User: How does this starting minibinder sit on its target, a flavin reductase from Actinomycetes?

Target: MGLARRPRRPPRPPVRRPADPARHLGDPLTPSDFVEAVAGFATGVVVLTVRDGRDDLGTTVTSFMSVSLEPPMVLAGVASSSYLAEVLSRTDRWAATVLGAGQRALAGRFAAEGRPSARLLLASEPHHRGEASGALIPDSGVTALECETRQRIEAGDHTLFTAEVLTTDYVARDQKPLIRVNRRYLGGE

Starting design: MKSEAEEFVEAFYELAEEYGISVQDPELLEALSKKGSERKEKLMEFLSDRDIRMIRNIIERRKQ

The predicted pose of the binder on its target:
């Protein structure tokens, strides 16, 4: 999601909220107003994984989309302050696994604050290394893509990674996707 | 009295429980099947540096 912003102005008068339904033009959106506005946009759920030397890490994201057919490209948005963003700033190849409806628990583990390595998070799941990226990839999901970053673009508190898709590690046409909408997962257990 | 290796392995299981990790990975199971200090050594070979730091933090919190 991206909202265009109008030019700003300097000091402003007090905000008048309550009785008057008139909105205050020029007031910035609060974070909670923004989150509420975009929560109804349904997305798939993706786990990004990357190998960093002897370490493996991964993160659940919903800021993921296909972008281009020729060349085949995707976009992933990652919080700029995150460990994943730091690694992706210096590592070009990574994997994206689109999760299936039955993988809510896996999505939760890769979203947990302070989580351990991808090796441990995948210890209860069959998984393998991607040949192009070296990243850990769960054997199950809707699809797994191995990607190579083309651009790194700052977007507020996130960094956007545009990437060429090097290979489709697998495509499971009969797998229902895990969906996130209104801050909930739909489907699966 | 717990050995250092036993303490490390116990903290690993606490970490695994906290993040909902059931130990089914064959390499991890192989490591946990060892005895004494070898068990800790093999487990550390499987774990990343981040994992090891997290386990040590658990051990330190237990000591208060």
């Amino acid at each position: 999601m991206g909202l265009a912003r109008r030019p700003r102005r300097p000091p402003r008068p007090p905000v008048r909220r309550p009785a008057d339904p008139a909105r205050h033009l020029g007031d910035p959106l609060t974070p909670s107003d923004f989150v509420e506005a975009v929560a109804g946009f349904a997305t798939g759920v993706v786990v990004l994984t990357v190998r960093d030397g002897r370490d493996d890490l991964g993160t659940t994201v919903t800021s993921f989309m296909s972008v281009s057919l020729e060349p085949p490209m995707v976009l992933a948005g990652v919080a700029s302050s995150s460990y994943l963003a730091e690694v992706l700033s210096r590592t070009d190849r990574w994997a994206a696994t689109v999760l299936g409806a039955g993988q809510r628990a896996l999505a939760g583990r890769f979203a947990a604050e302070g989580r351990p390595s991808a090796r441990l998070l995948l210890a209860s799941e069959p998984h393998h290394r991607g040949e192009a990226s070296g990243a850990l990839i769960p054997d199950s999901g809707v699809t797994a893509l191995e990607c190579e970053t083309r651009q790194r673009i700052e977007a507020g508190d996130h960094t956007l990674f545009t990437a060429e898709v090097l290979t489709t590690d697998y495509v499971a046409r009969d797998q229902k996707p895990l969906i996130r909408v209104n801050r909930r997962y739909l489907g699966g257990e | 009295m717990k050995s250092e290796a036993e303490e490390f392995v116990e903290a690993f299981y606490e970490l695994a429980e906290e993040y909902g990790i059931s130990v089914q990975d064959p390499e991890l199971l192989e490591a946990l099947s060892k005895k004494g200090s070898e068990r800790k050594e093999k487990l550390m070979e499987f774990l990343s540096d981040r994992d090891i730091r997290m386990i040590r933090n658990i051990i330190e919190r237990r000591k208060q």

Expert: It gathers around the target's stretch from A112 to S124. The binder's F12, I21, F46 and L47 surround target L120, while Y19 lies along the A112 to P116 loop. Binder D51 hydrogen-bonds to target S117, and D25 pairs backbone to backbone with A123. All structures and outcomes here are model predictions, so experiments might show something different.

User: What does I21Y do?

Expert: The design ranks lower, so the start remains the working design. In this binder loop, tyrosine touches target L120 just as isoleucine does. The contacts don't explain the drop, though the larger ring may fit less comfortably.

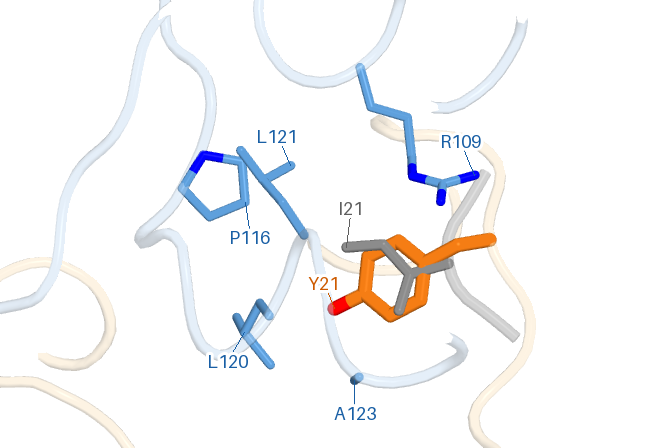
I21Y near target R109, L120 and L121, with the old side chain gray, the new one orange and target residues blue. The close-ups each come from a single predicted structure, whose polar contacts are dashed; a bond that most other predictions lack is treated as absent in the text.

User: How about I21E+D25Y?

Expert: That pair ranks far lower and is discarded. The model cannot place the binder reliably, so there are no new contacts to read. Putting a charge where I21 meets target L120 could be costly, as could a bulky ring where D25 meets target A123, but their effects can't be separated.

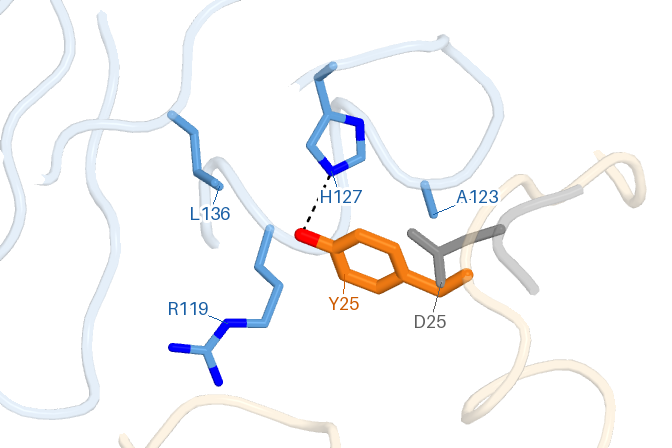
D25Y with target R119, A123 and H127.

User: And I55V?

Expert: The ranking is essentially unchanged, and the working design keeps isoleucine. Neither residue at this spot in the binder's fourth helix makes lasting contact with the target, which probably explains why losing a methyl group matters so little.

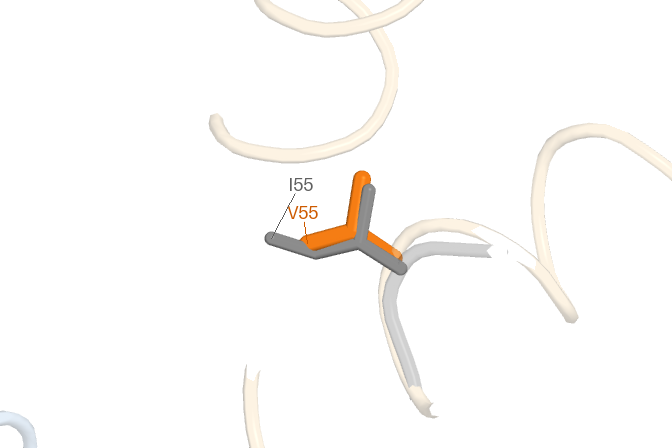
I55V, with no target residue close enough to draw.

User: What happens with S48T?

Expert: It ranks higher and becomes the working design. Serine, in the loop before the binder's fourth helix, rests against target D55, whereas threonine reaches both D55 and S117. Its extra methyl group likely fills a little space while the hydroxyl remains available in these polar surroundings.

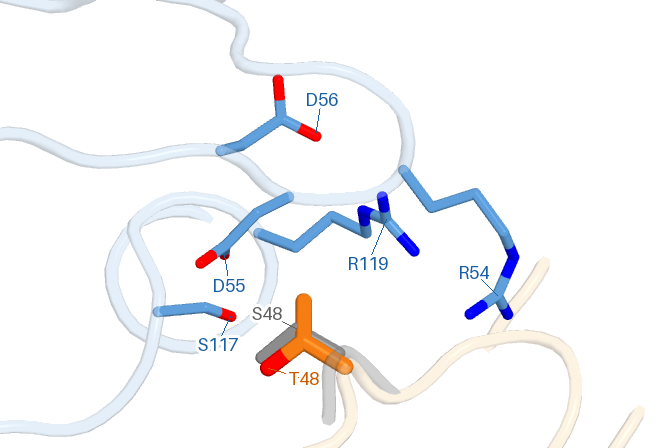
S48T among target R54, D55, S117 and R119.

User: What about E27R+L28F?

Expert: This design ranks higher, and both swaps are carried forward. In the binder's second helix, E27 has no consistent partner, but the long arginine donates a hydrogen bond to target H127. L28 only grazes target L120 and A123, while phenylalanine settles against A123.

Some contacts disappear, including those of binder F46's side chain with target R119 and binder L47 with target L120. The new ones apparently outweigh them, though neither swap can be credited alone.

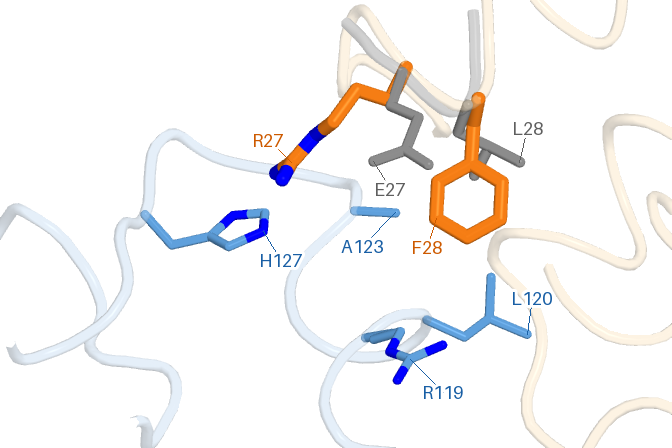
E27R+L28F beside target R119, L120, A123 and H127.

User: How does D51T fare?

Expert: It ranks far lower, so D51 stays. Near the start of the binder's fourth helix, aspartate hydrogen-bonds to both the backbone and side chain of target S117. Threonine keeps the backbone bond and touches target P116, but loses the side-chain bond. Extra nonpolar contacts from binder I21 and F28 don't compensate, suggesting that the carboxylate's double grip is important.

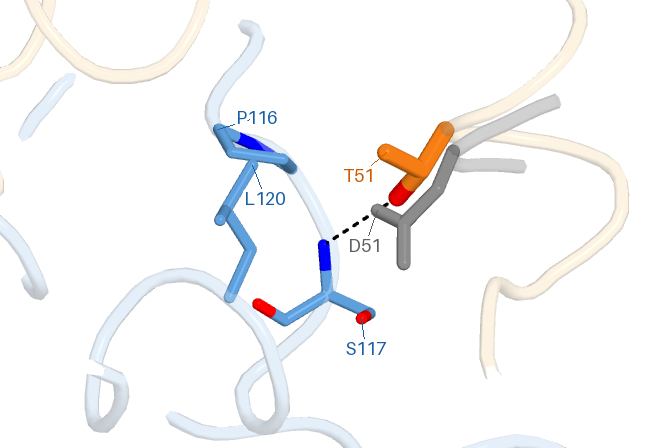
D51T next to target P116, S117 and L120.

User: What comes of Q24W?

Expert: The result ranks much lower and is set aside. Binder Q24 lies against target S124 and forms a backbone hydrogen bond with A123, while tryptophan finds no stable partner. Its neighbor D25 also loses its bonds to target A123 and H127, and binder F12 leaves L120. Although a few other contacts form, the large ring seems to unsettle how this loop docks.

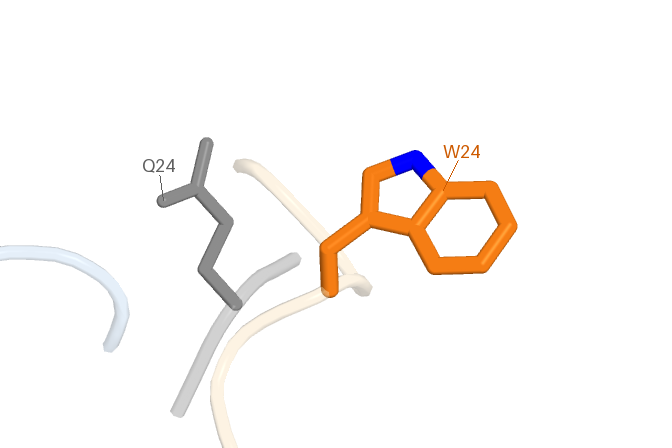
Q24W, with the old binder laid onto the new pose and no target residue near enough to draw.

User: And F46N+R50E?

Expert: Together they rank far lower, leaving the working design as it is. Binder F46 bonds through its backbone to target R119, and binder R50 bonds to the backbone of target R115. The variant has no dependable predicted placement. Removing an aromatic ring might weaken the binder's third helix, and glutamate cannot donate hydrogen bonds as arginine does, but either swap or both could be responsible.

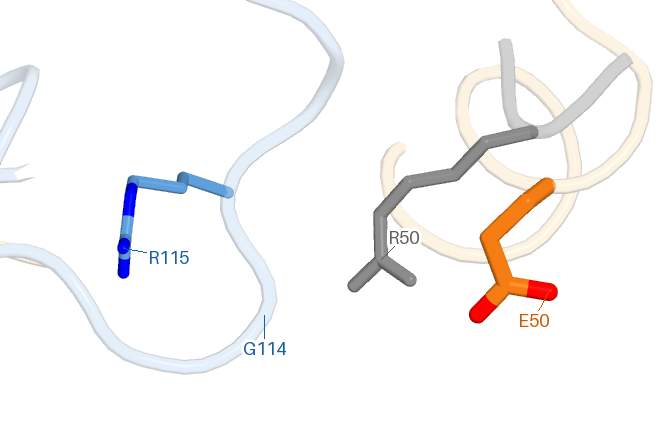
R50E near target G114 and R115.

User: What does D51K give?

Expert: It ranks far lower too and is dropped, with the model unsure where the binder sits. Lysine is long and positive, and cannot accept the hydrogen bonds that aspartate takes from target S117. Alongside the threonine result, this points to a need for a short side chain that can accept both.

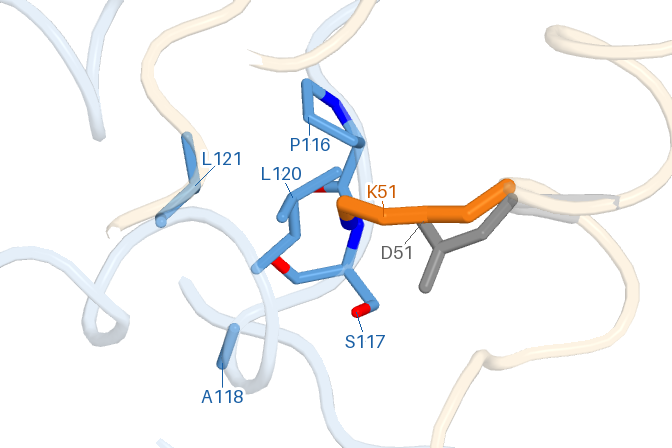
D51K laid onto the earlier design's pose, near target P116, S117 and L120.

User: How about I21N?

Expert: This one ranks much lower, and isoleucine is retained. In the working design, binder I21 nestles among target R109, L120 and L121. Asparagine instead hydrogen-bonds to the backbone of L120, L121 and S124, and to the S124 side chain. More hydrogen bonds need not mean tighter predicted binding, since polar groups give up bonds to water to make them. Given the tyrosine result as well, the site appears to prefer a compact nonpolar residue.

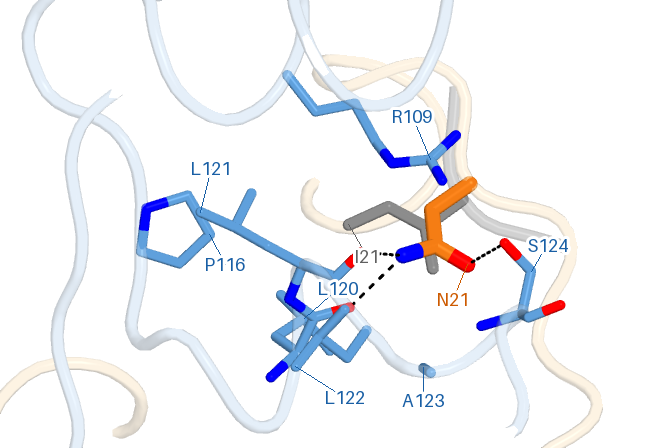
I21N among target R109, L120, L121, A123 and S124.

User: What is the effect of D49N?

Expert: The design ranks about level, so the swap isn't adopted. Binder D49, at the start of the fourth helix, forms a salt bridge with target R54, which the neutral asparagine merely brushes. The backbones of binder E45 and L47 pick up bonds to R54, possibly offsetting the loss.

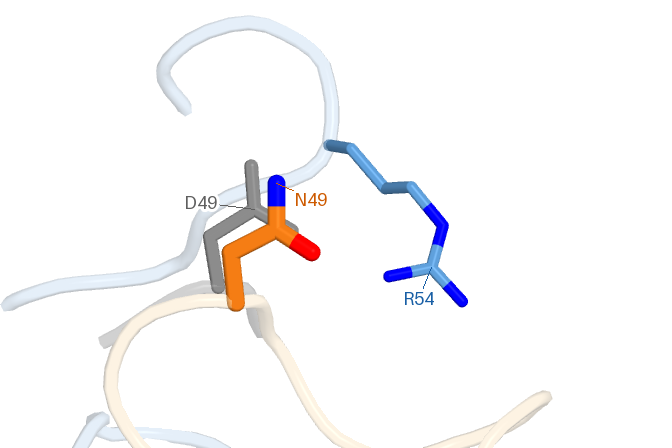
D49N beside target R54.

User: And D49T?

Expert: Again the ranking hardly moves, and D49 remains. Threonine gives up the salt bridge and has no regular target partner, while binder F28 gains contact with target L120 and F46 with R119. With two neutral replacements tolerated, the bridge probably contributes little overall.

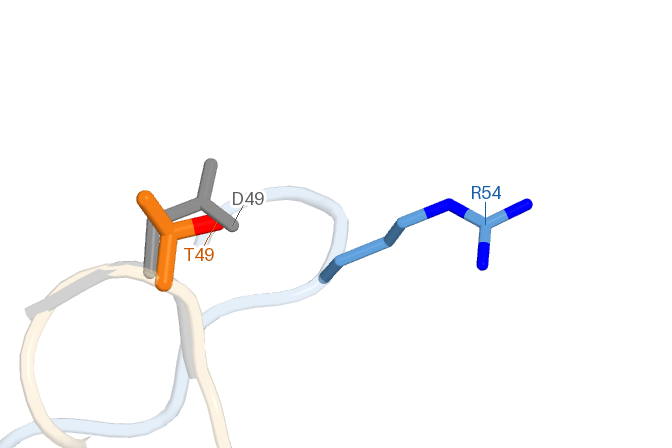
D49T with target R54.

User: What happens with F46Y?

Expert: It ranks higher, and Y46 joins the working design. This residue in the binder's third helix keeps its backbone bond to target R119, and its side chain now lies against that arginine too. Binder F28 also gains contact with target L120, and R50 with target Y83. An aromatic ring suits arginine's long, flat-ended side chain, so a snugger fit is plausible, but the added hydroxyl shows no hydrogen bond to the target.

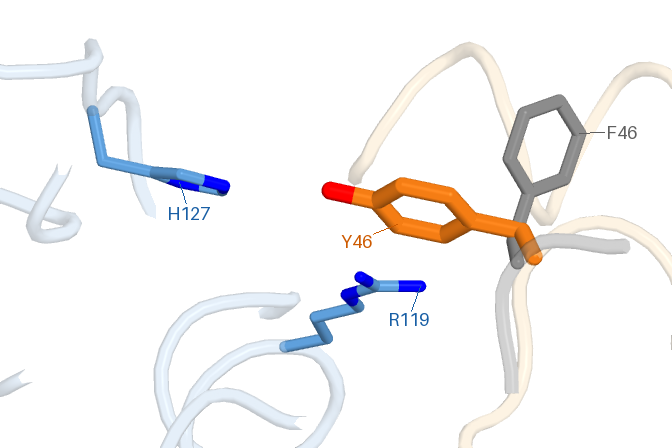
F46Y near target R119 and H127.

User: How does Y19F+E38A do?

Expert: It ranks about the same, and neither swap is kept. In the binder's first helix, phenylalanine preserves tyrosine's contacts with target A112, G114, R115 and P116, but loses the hydrogen bonds to the E113 and G114 backbone. Position 38, in the third helix, stays clear of the target either way. Unless the swaps cancel out, the ring seems to matter more than its hydroxyl.

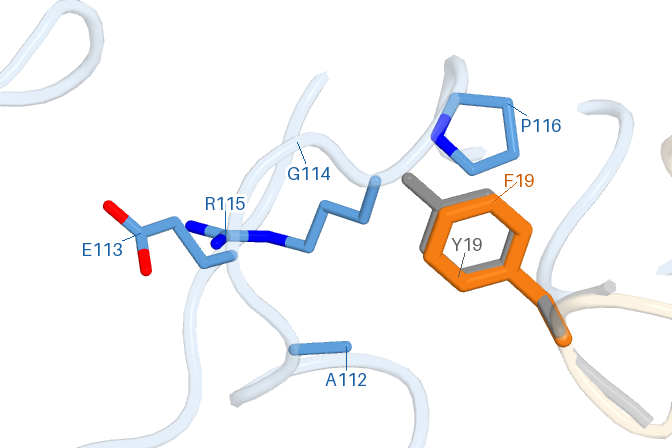
Y19F along target A112, E113, G114, R115 and P116.

User: What about L15K+D49E?

Expert: The pair ranks far lower and is not taken up. L15, in the binder's first helix, leans on target L120, whereas lysine leaves it and only skims G114. Glutamate at 49 loses the salt bridge to target R54. Since other swaps at 49 are tolerated, a charge in place of the nonpolar L15 is the likelier cause, though neither swap is tested alone.

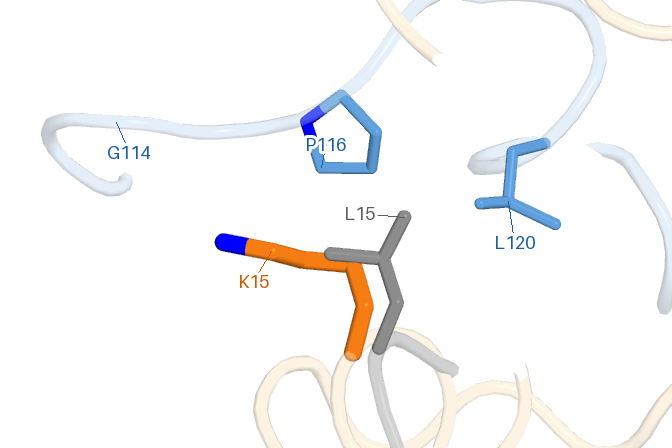
L15K near target G114, P116 and L120.

User: Which design comes out best overall?

Expert: The one carrying E27R+L28F+F46Y+S48T. It ranks far higher than the start, and its interface is predicted with confidence.

Final design: MKSEAEEFVEAFYELAEEYGISVQDPRFLEALSKKGSERKEKLMEYLTDRDIRMIRNIIERRKQ

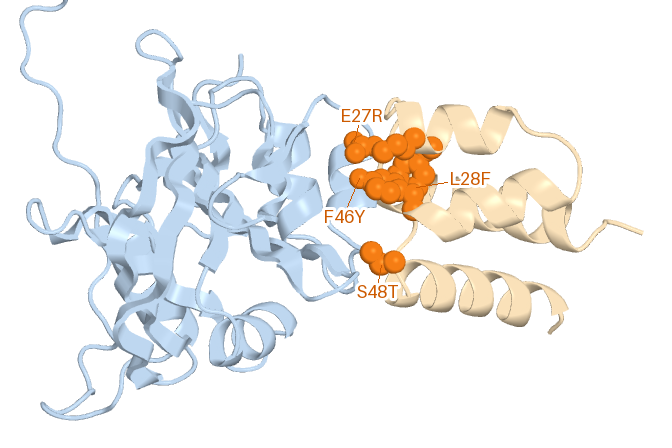
The final complex, with the target pale blue, the binder pale orange and side chains that differ from the start as orange spheres.

User: So what does this target want from a binder?

Expert: The predictions favor nonpolar cover for target L120, supplied by binder F12, L15, I21 and F28, with a compact branched residue at 21. They also favor aspartate at binder 51 to hold target S117 through two hydrogen bonds.

Around these anchors, the preferred binder has an aromatic ring at 19 along the target's A112 to P116 loop, tyrosine at 46 against target R119, and threonine at 48 between target D55 and S117. Arginine at 27, introduced together with F28, reaches target H127, while binder Q24 and D25 hold target A123 through their backbones.

Binder positions 49 and 55 tolerate modest changes. The predictions argue against replacing D51, putting polar or bulky residues at 21, or placing tryptophan at 24, and more tentatively against a charge at 15 or changing F46 and R50 together to asparagine and glutamate.